Editing a minibinder against a PIN domain-containing protein

The target is a PIN domain-containing protein from Pseudomonadota.

Target sequence: MTGFKALIPTIQGCPDQDDRHVIAAAYHCHADAIVTFNLKDFPPAALVPYGLETIHPDDFVRYQFDLDLAKVLESVRICRARLKNPPKSINDFLDTLEAQSLPKTVAELRRYSAIL

Starting binder sequence: NLKEKALIMYLLYTIASAFGRRNIIFALGYSIFKDENKERKKKGLPPLTLEEFKQAQGKKLHEIIEEAFFAFSASPEAAEKFIEKMADYLSSQ

Modelled complex:
């Protein structure tokens, strides 16, 4: 039986050969997309044979906003509410997200700070 | 830092679960590994292998990083269990 690691040597097009295991894992799990900050590590030539695309995390969240704003806001509330050591204020939480490369998401979320 | 990156993973997985998205691999834990090797290169240190990096993170974070690739494709229960582990990790740090 061939595991996903057996696929790794056949994957071509990655600038960094160590990134092939990400593609192999995605294909093994029947994924449609890889969410990554490092889009250039996964050029289309490496992905198209496996039916994969990349999505930047900031765009992933924005796509979900477009589908159902209330559900995204509730998910954010749930995530912040579960953080207890230390609890994060909404401003500290949003500042953290912005610093970690989610500026477009944070710009939208700040409009709803009063209910988060 | 590692805690802040784990927070991003936690948020993204929570959103993915809420929308029923199961056909996505999140490579954020791998990005943390790549960043560590960039810093080691700046200091003139040899790069870590992925396995060495996982071992250095401690058991709880190692389990969280390892599960990130597979939890969302498995089942709703597996996804929820993984999200709870992330919340526990973030609360304990």
């Amino acid at each position: 039986m061939t595991g996903f690691k057996a696929l790794i040597p056949t994957i071509q097009g990655c600038p960094d050969q160590d990134d092939r295991h990400v593609i192999a894992a995605a294909y093994h799990c029947h994924a449609d997309a890889i969410v990554t900050f490092n889009l250039k590590d996964f050029p289309p030539a490496a992905l198209v044979p496996y039916g994969l695309e990349t999505i930047h995390p900031d765009d992933f969240v924005r796509y979900q906003f477009d589908l159902d704003l209330a559900k995204v806001l509730e998910s954010v509330r749930i995530c912040r509410a579960r953080l207890k050591n230390p609890p994060k204020s909404i401003n500290d939480f949003l500042d953290t997200l912005e610093a970690q490369s989610l500026p477009k998401t944070v710009a939208e979320l700040r409009r709803y700070s009063a209910i988060l | 830092n590692l805690k802040e990156k784990a927070l991003i993973m936690y948020l993204l997985y929570t959103i993915a679960s809420a929308f029923g998205r199961r056909n996505i691999i999140f490579a954020l834990g791998y990005s943390i590994f790549k960043d560590e090797n960039k810093e080691r290169k700046k200091k003139g240190l040899p790069p870590l292998t992925l396995e060495e990096f996982k071992q250095a993170q401690g058991k709880k974070l190692h389990e969280i990083i390892e599960e990130a690739f597979f939890a969302f494709s498995a089942s709703p229960e597996a996804a929820e269990k993984f999200i709870e582990k992330m919340a526990d990790y973030l609360s304990s740090q």

All structures and binding effects here are predictions from modelled interfaces, not measurements.

Design 1. Versus the starting binder, the first lead, a design with I15Y, Y30N, I83E and L90F is predicted to bind worse. In the binder's first helix, Tyr15 gains the target's Phe60, Val72 and Ser75 but loses Gln64. In the second helix, Asn30 still hydrogen bonds to target Asp19 but gives up the tyrosine's contacts with Asp18 and His21. The other edits change little, so losing the ring at position 30 is one plausible cost.

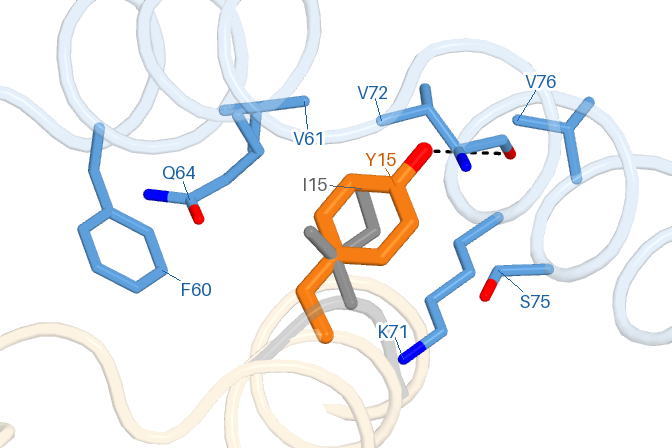
I15Y, with the old side chain in gray, the new one in orange, and target residues including Phe60, Val61, Gln64 and Val72 in blue. Here and below, any dashes link polar atoms that lie close in one sampled model; only those that persist from model to model count as bonds in the text.

Design 2. When I15V and A16I are introduced, the modelled complex is weaker. The shorter Val15 still reaches target Gln64 but no longer Val61, while Ile16 rests against target Phe60 as alanine does. Valine may underfill its site, or isoleucine may crowd the neighboring one.

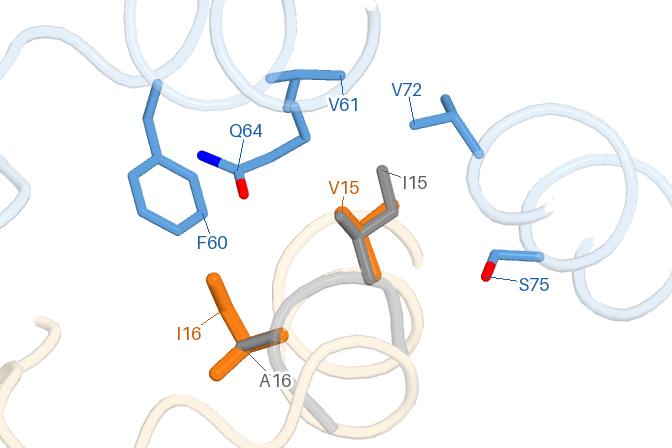
I15V and A16I beside target Phe60, Val61 and Gln64.

Design 3. Predicted binding after L7I, L11N, I15R and I24S is far worse than that of the current lead. No reliable bound arrangement emerges. In the lead, all these positions make greasy contacts: binder Leu7 with target Phe93, Leu11 with Val76 and Leu97, Ile15 with Val61, and Ile24 with Val35 and Phe60. Turning several of them polar at once probably removes too much hydrophobic burial.

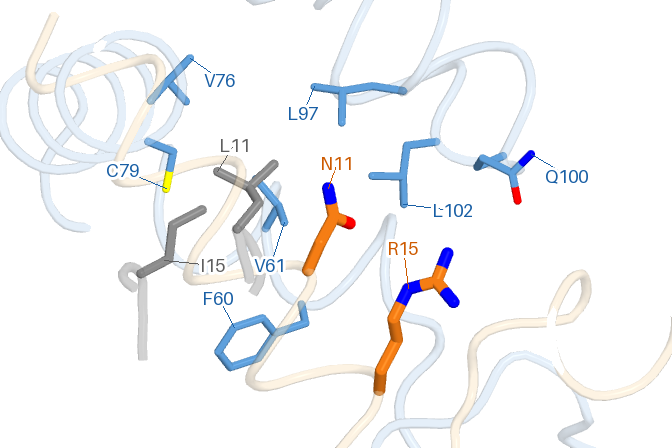
I15R and L11N, overlaid on the earlier design's pose, near target Val61, Val76 and Leu97.

Design 4. Versus the current lead, the F19W and I25Q design is expected to bind worse. Binder Phe19 lies against target Gln64, Leu67, Asp68, Lys71 and Val72, whereas the bulkier tryptophan only grazes Ile55 and Phe60. On the binder's strand, Gln25 loses isoleucine's contact with target Ala26 and its backbone hydrogen bonds to Ala33 and Val35. Either loss could explain the result.

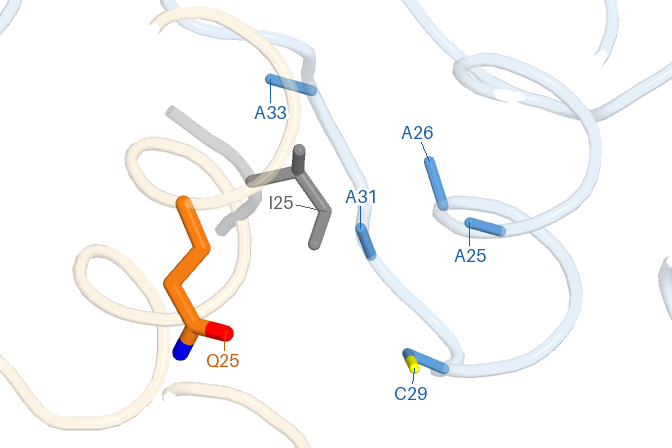
I25Q near target Ala25, Ala26 and Ala33.

Design 5. With E4S, L12Q, A87V and L90Y introduced, the predicted complex is weaker. Binder Ser4 loses glutamate's contact with target Thr96 and its hydrogen bond to Gln100, and Tyr90 loses leucine's hold on target Leu83. Val87 stays against target Arg82. Gln12 adds a hydrogen bond to the backbone of target Pro57, which may not repay the cost of placing an amide in hydrophobic surroundings.

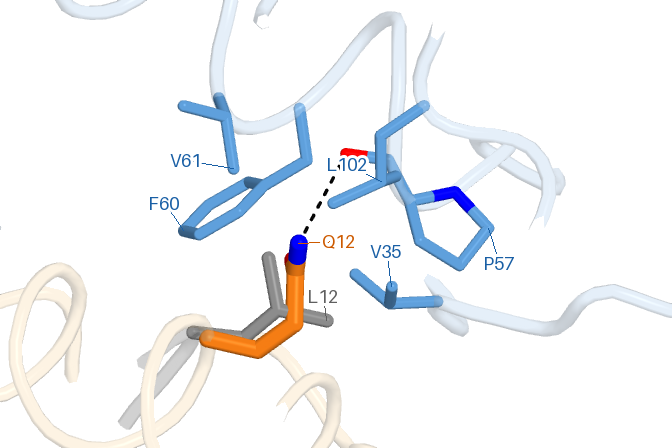
L12Q among target Pro57, Phe60 and Val61.

Design 6. Computed binding after I8V, L11F, S17H and F72L is better than that of the current lead, and this design takes its place. Binder Phe11 keeps leucine's contacts with target Val76, Cys79 and Leu97, and extends to Val61, Phe93, Leu102 and Thr105. The smaller Val8 withdraws from Leu97 and Leu102, perhaps making room for the ring. His17 and Leu72 have no lasting contact with the target. A fuller pocket is an appealing explanation, but no edit is isolated.

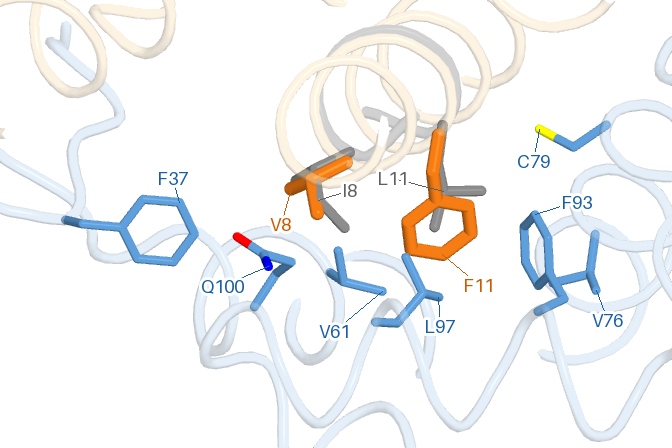
L11F and I8V with target Phe37, Val76, Phe93 and Leu97.

Design 7. Versus the current lead, the K5Q and S91H design is predicted to bind about equally well, and is not kept. Binder position 5 only brushes target Gln100 with either residue. In the last helix, His91 trades serine's hydrogen bonds to the backbone of target Arg82 and Lys84 for a backbone hydrogen bond to Asn85, apparently an even exchange.

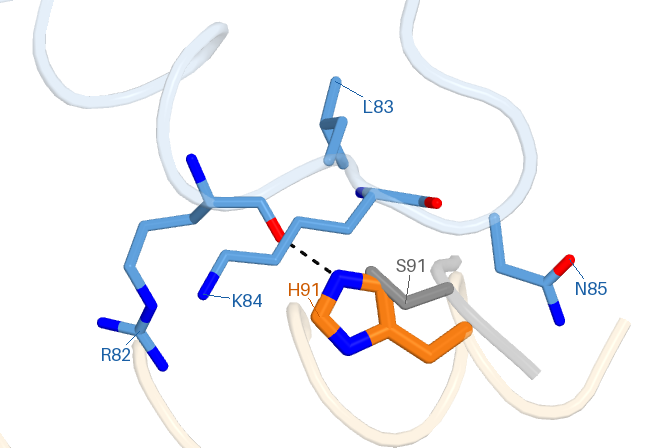
S91H beside target Arg82, Leu83, Lys84 and Asn85.

Design 8. When R21F and F69I are introduced, the modelled complex is about as tight, so the lead stands. Both edits lie in binder loops. Phe21 touches target Phe60 and Gln64 but cannot form arginine's hydrogen bond to the latter. Ile69 contacts target Ala25 in place of His21 and Val22. These sites seem to accept more than one kind of packing.

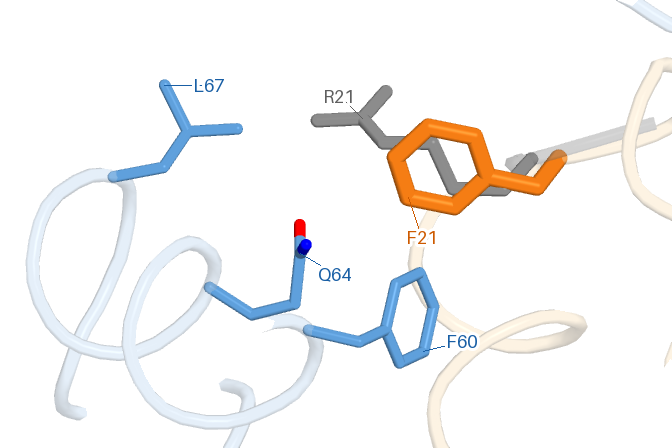
R21F near target Phe60, Gln64 and Leu67.

Design 9. Expected binding after E4F and I15M is on par with that of the current lead, which stays. Binder Phe4 loses the hydrogen bond to target Gln100 and hardly meets that residue. The flexible, nonpolar Met15 keeps target Gln64 and Val72 and adds Val61. Either both changes matter little, or they offset each other.

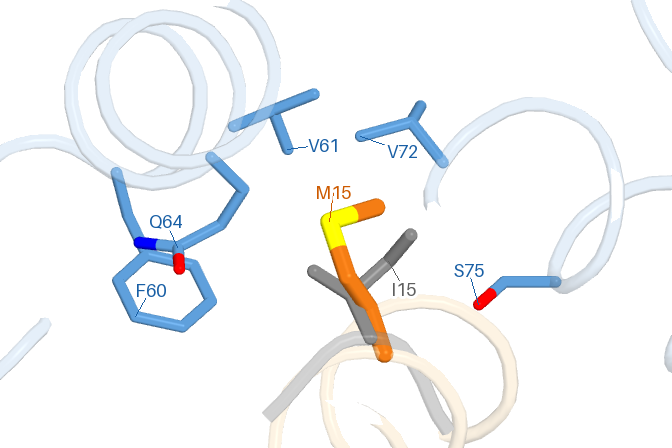
I15M with target Val61, Gln64 and Val72.

Design 10. Versus the current lead, a design with V8I, F11L, F19L and R21L is computed to bind about equally well, and is set aside. Binder Ile8 and Leu11 regain their starting contacts, with Ile8 again reaching target Leu97 and Leu102. Leu19 keeps target Gln64, Leu67 and Lys71 but loses Asp68 and Val72, and Leu21 retains only Phe60. Undoing the pocket edits of design 6 has no clear cost in this setting, which cautions against crediting Phe11 alone.

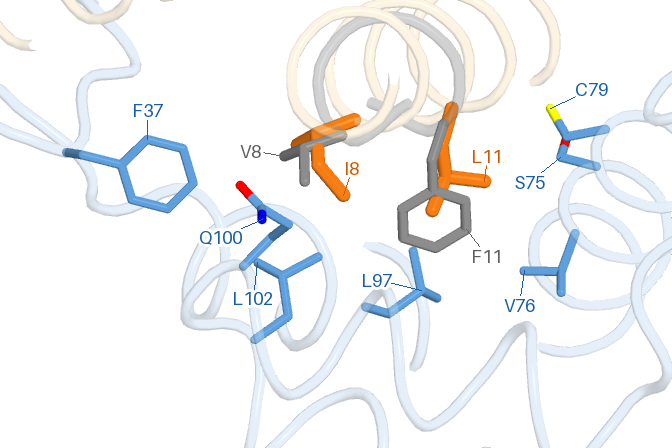
F11L and V8I with target Phe37, Val76, Leu97 and Leu102.

Design 11. With I15L and L90I introduced, the predicted complex is essentially no different, and the lead is unchanged. Binder Leu15 touches target Val61 as well as Gln64 and Val72, while Ile90 preserves the contact with target Leu83. Both swaps conserve size and hydrophobicity, which probably explains why they are tolerated.

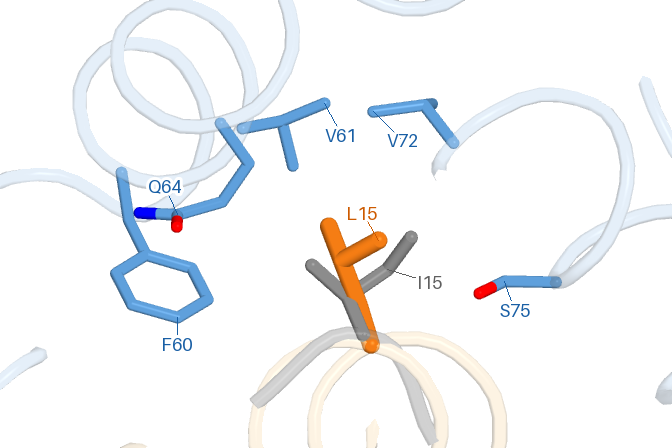
I15L with target Val61, Gln64 and Val72.

Design 12. Modelled binding after K5R and F11E is on par with that of the current lead, so neither is adopted. Binder Glu11 keeps only Val76 and Cys79 of the ring's target partners, but hydrogen bonds to Ser75. Arg5 gains target Phe37 and a hydrogen bond to Gln100. A charge in so greasy a pocket would normally be costly. The new contacts may compensate, but they do not fully explain the tolerance.

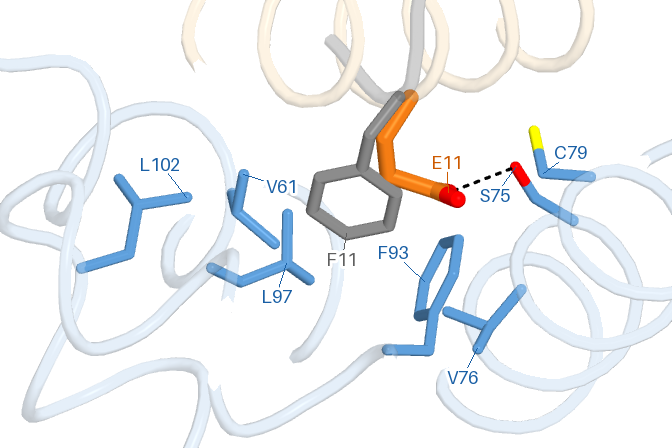
F11E among target Ser75, Val76, Cys79 and Phe93.

Design 13. Versus the current lead, the K5V and I15K design is predicted to bind far worse. It has no dependable docked structure from which to read contacts. Binder Lys5 is peripheral in the lead, whereas Ile15 sits against target Gln64 and Val72. Burying a positive charge there is the likelier problem, consistent with Arg15 in design 3, though neither edit appears alone.

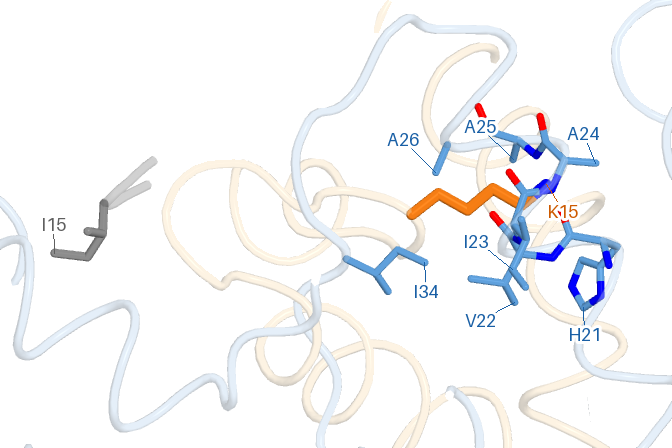
I15K, overlaid on the earlier design's pose, with target residues including His21, Val22, Ala25 and Ile34.

Design 14. When A6M and E84D are introduced, the computed complex is tighter, and this becomes the current lead. Binder Glu84 only skims target Arg82, but the shorter Asp84 forms a salt bridge with it. Binder Asp88 also pairs with Arg82, while Glu80 lets go. Position 6 makes no stable target contact before or after. Better-placed negative charge plausibly helps, although an indirect effect of Met6 remains possible.

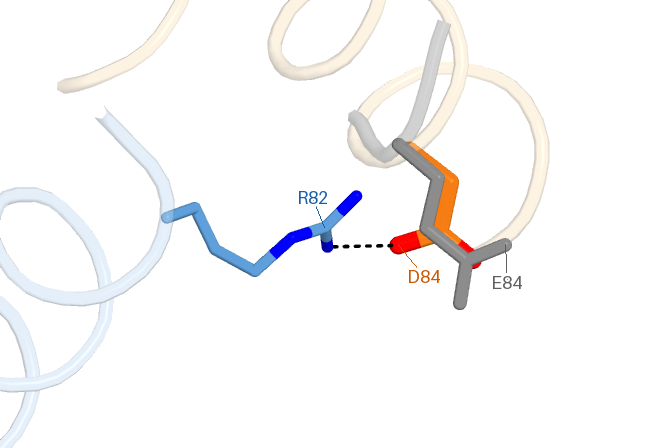
E84D beside target Arg82.

Design 15. Predicted binding after I25L and A27I is better than that of the current lead, and both edits are carried forward. Binder Ala27, just past the strand, offers only a backbone hydrogen bond to target Val35. Ile27 keeps it and nestles against Val22, Ile34, Thr36 and Phe42. Leu25 preserves the strand pairing and the contact with target Ala26, exchanging Ala25 and Cys29 for Val22. The gain probably comes from covering more hydrophobic surface with the backbone bonds intact.

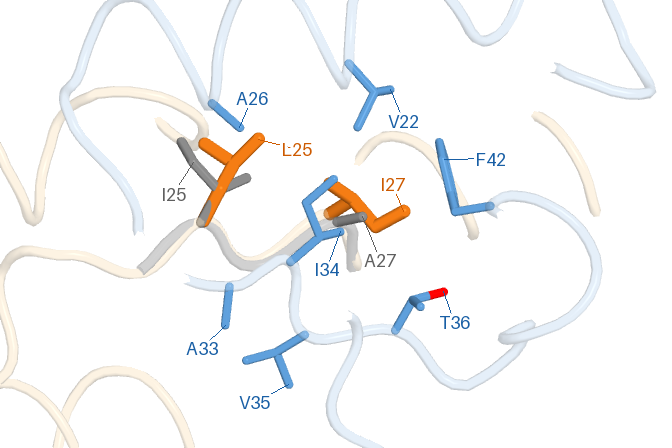
I25L and A27I with target Val22, Ala26, Ile34, Val35 and Phe42.

Design 16. Versus the current lead, the L7K and L25H design is expected to bind worse. Binder Lys7 loses leucine's contacts with target Leu83 and Phe93 and brings its positive charge close to target Lys88. His25 keeps the strand's hydrogen bonds but loses target Val22, placing a polar ring against Ala25, Ala26 and Ile34. Charge repulsion and a poorer hydrophobic match may both contribute.

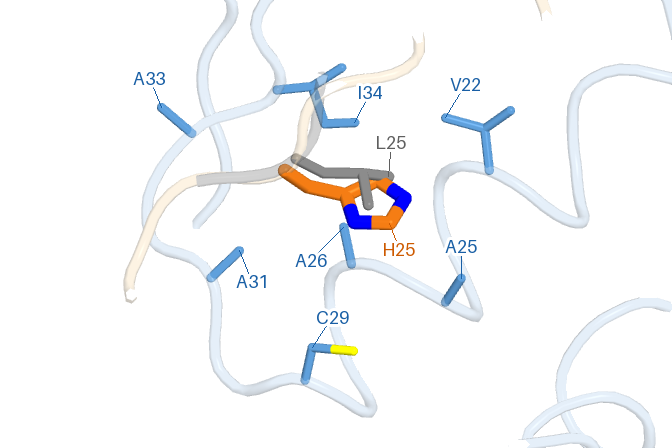
L25H near target Val22, Ala25, Ala26 and Ile34.

Design 17. With N23Y and K34R introduced, the modelled complex is weaker. Binder Tyr23 retains the backbone hydrogen bond to target Asp32 and adds contact with His30. In the second helix, Arg34 keeps lysine's salt bridges to target Asp19 and Asp41 but loses Asp16. Lysine may fit this acidic cluster better, though the tyrosine could also carry a cost.

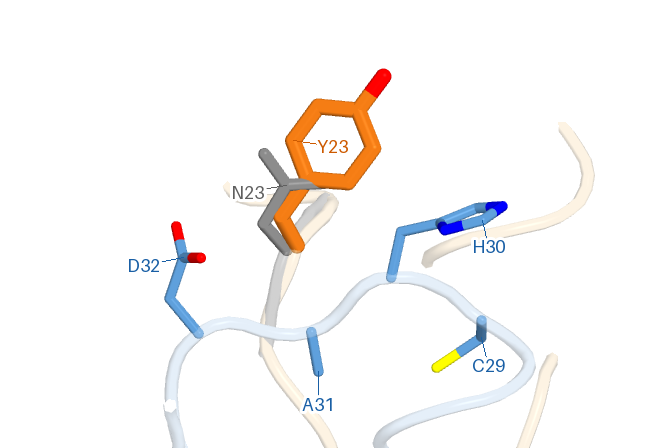
N23Y near target His30 and Asp32.

The best design overall is design 15, predicted to bind far better than the start. Its interface is modelled with confidence, and it carries A6M, I8V, L11F, S17H, I25L, A27I, F72L and E84D.

Final binder sequence: NLKEKMLVMYFLYTIAHAFGRRNILFILGYSIFKDENKERKKKGLPPLTLEEFKQAQGKKLHEIIEEAFFALSASPEAAEKFIDKMADYLSSQ

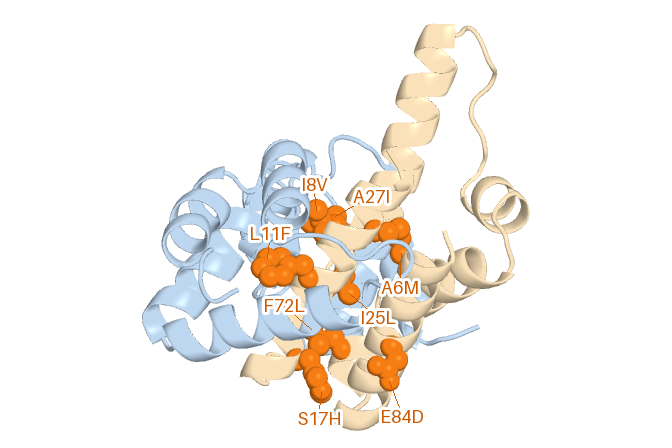
The final complex, with the target in pale blue, the binder in pale orange and the side chains that differ from the start as orange spheres.

Against this target, the predictions favor a largely hydrophobic first helix. That means leucine at binder position 7 against target Phe93, a medium-sized nonpolar residue (isoleucine, leucine or methionine) at 15, and phenylalanine or leucine at 19. Position 11, facing target Val76, Cys79 and Leu97, is filled most fully by phenylalanine but accepts leucine and, alongside Arg5, even glutamate.

They also favor a strand paired with the target's backbone at Ala33 and Val35, with binder Ile24, Leu25 and Ile27 covering the nonpolar surface around it. Elsewhere, the preferred binder has Tyr30 and Lys34 at the acidic patch around target Asp19, aspartates at 84 and 88 beside target Arg82, and leucine or isoleucine at 90 against target Leu83.

The predictions argue most strongly against positive charge at binder position 15. They also disfavor lysine at 7, polar residues at 25, tryptophan at 19 and aromatic rings at 90. Because every edit comes in combination with others, each of these preferences is an inference.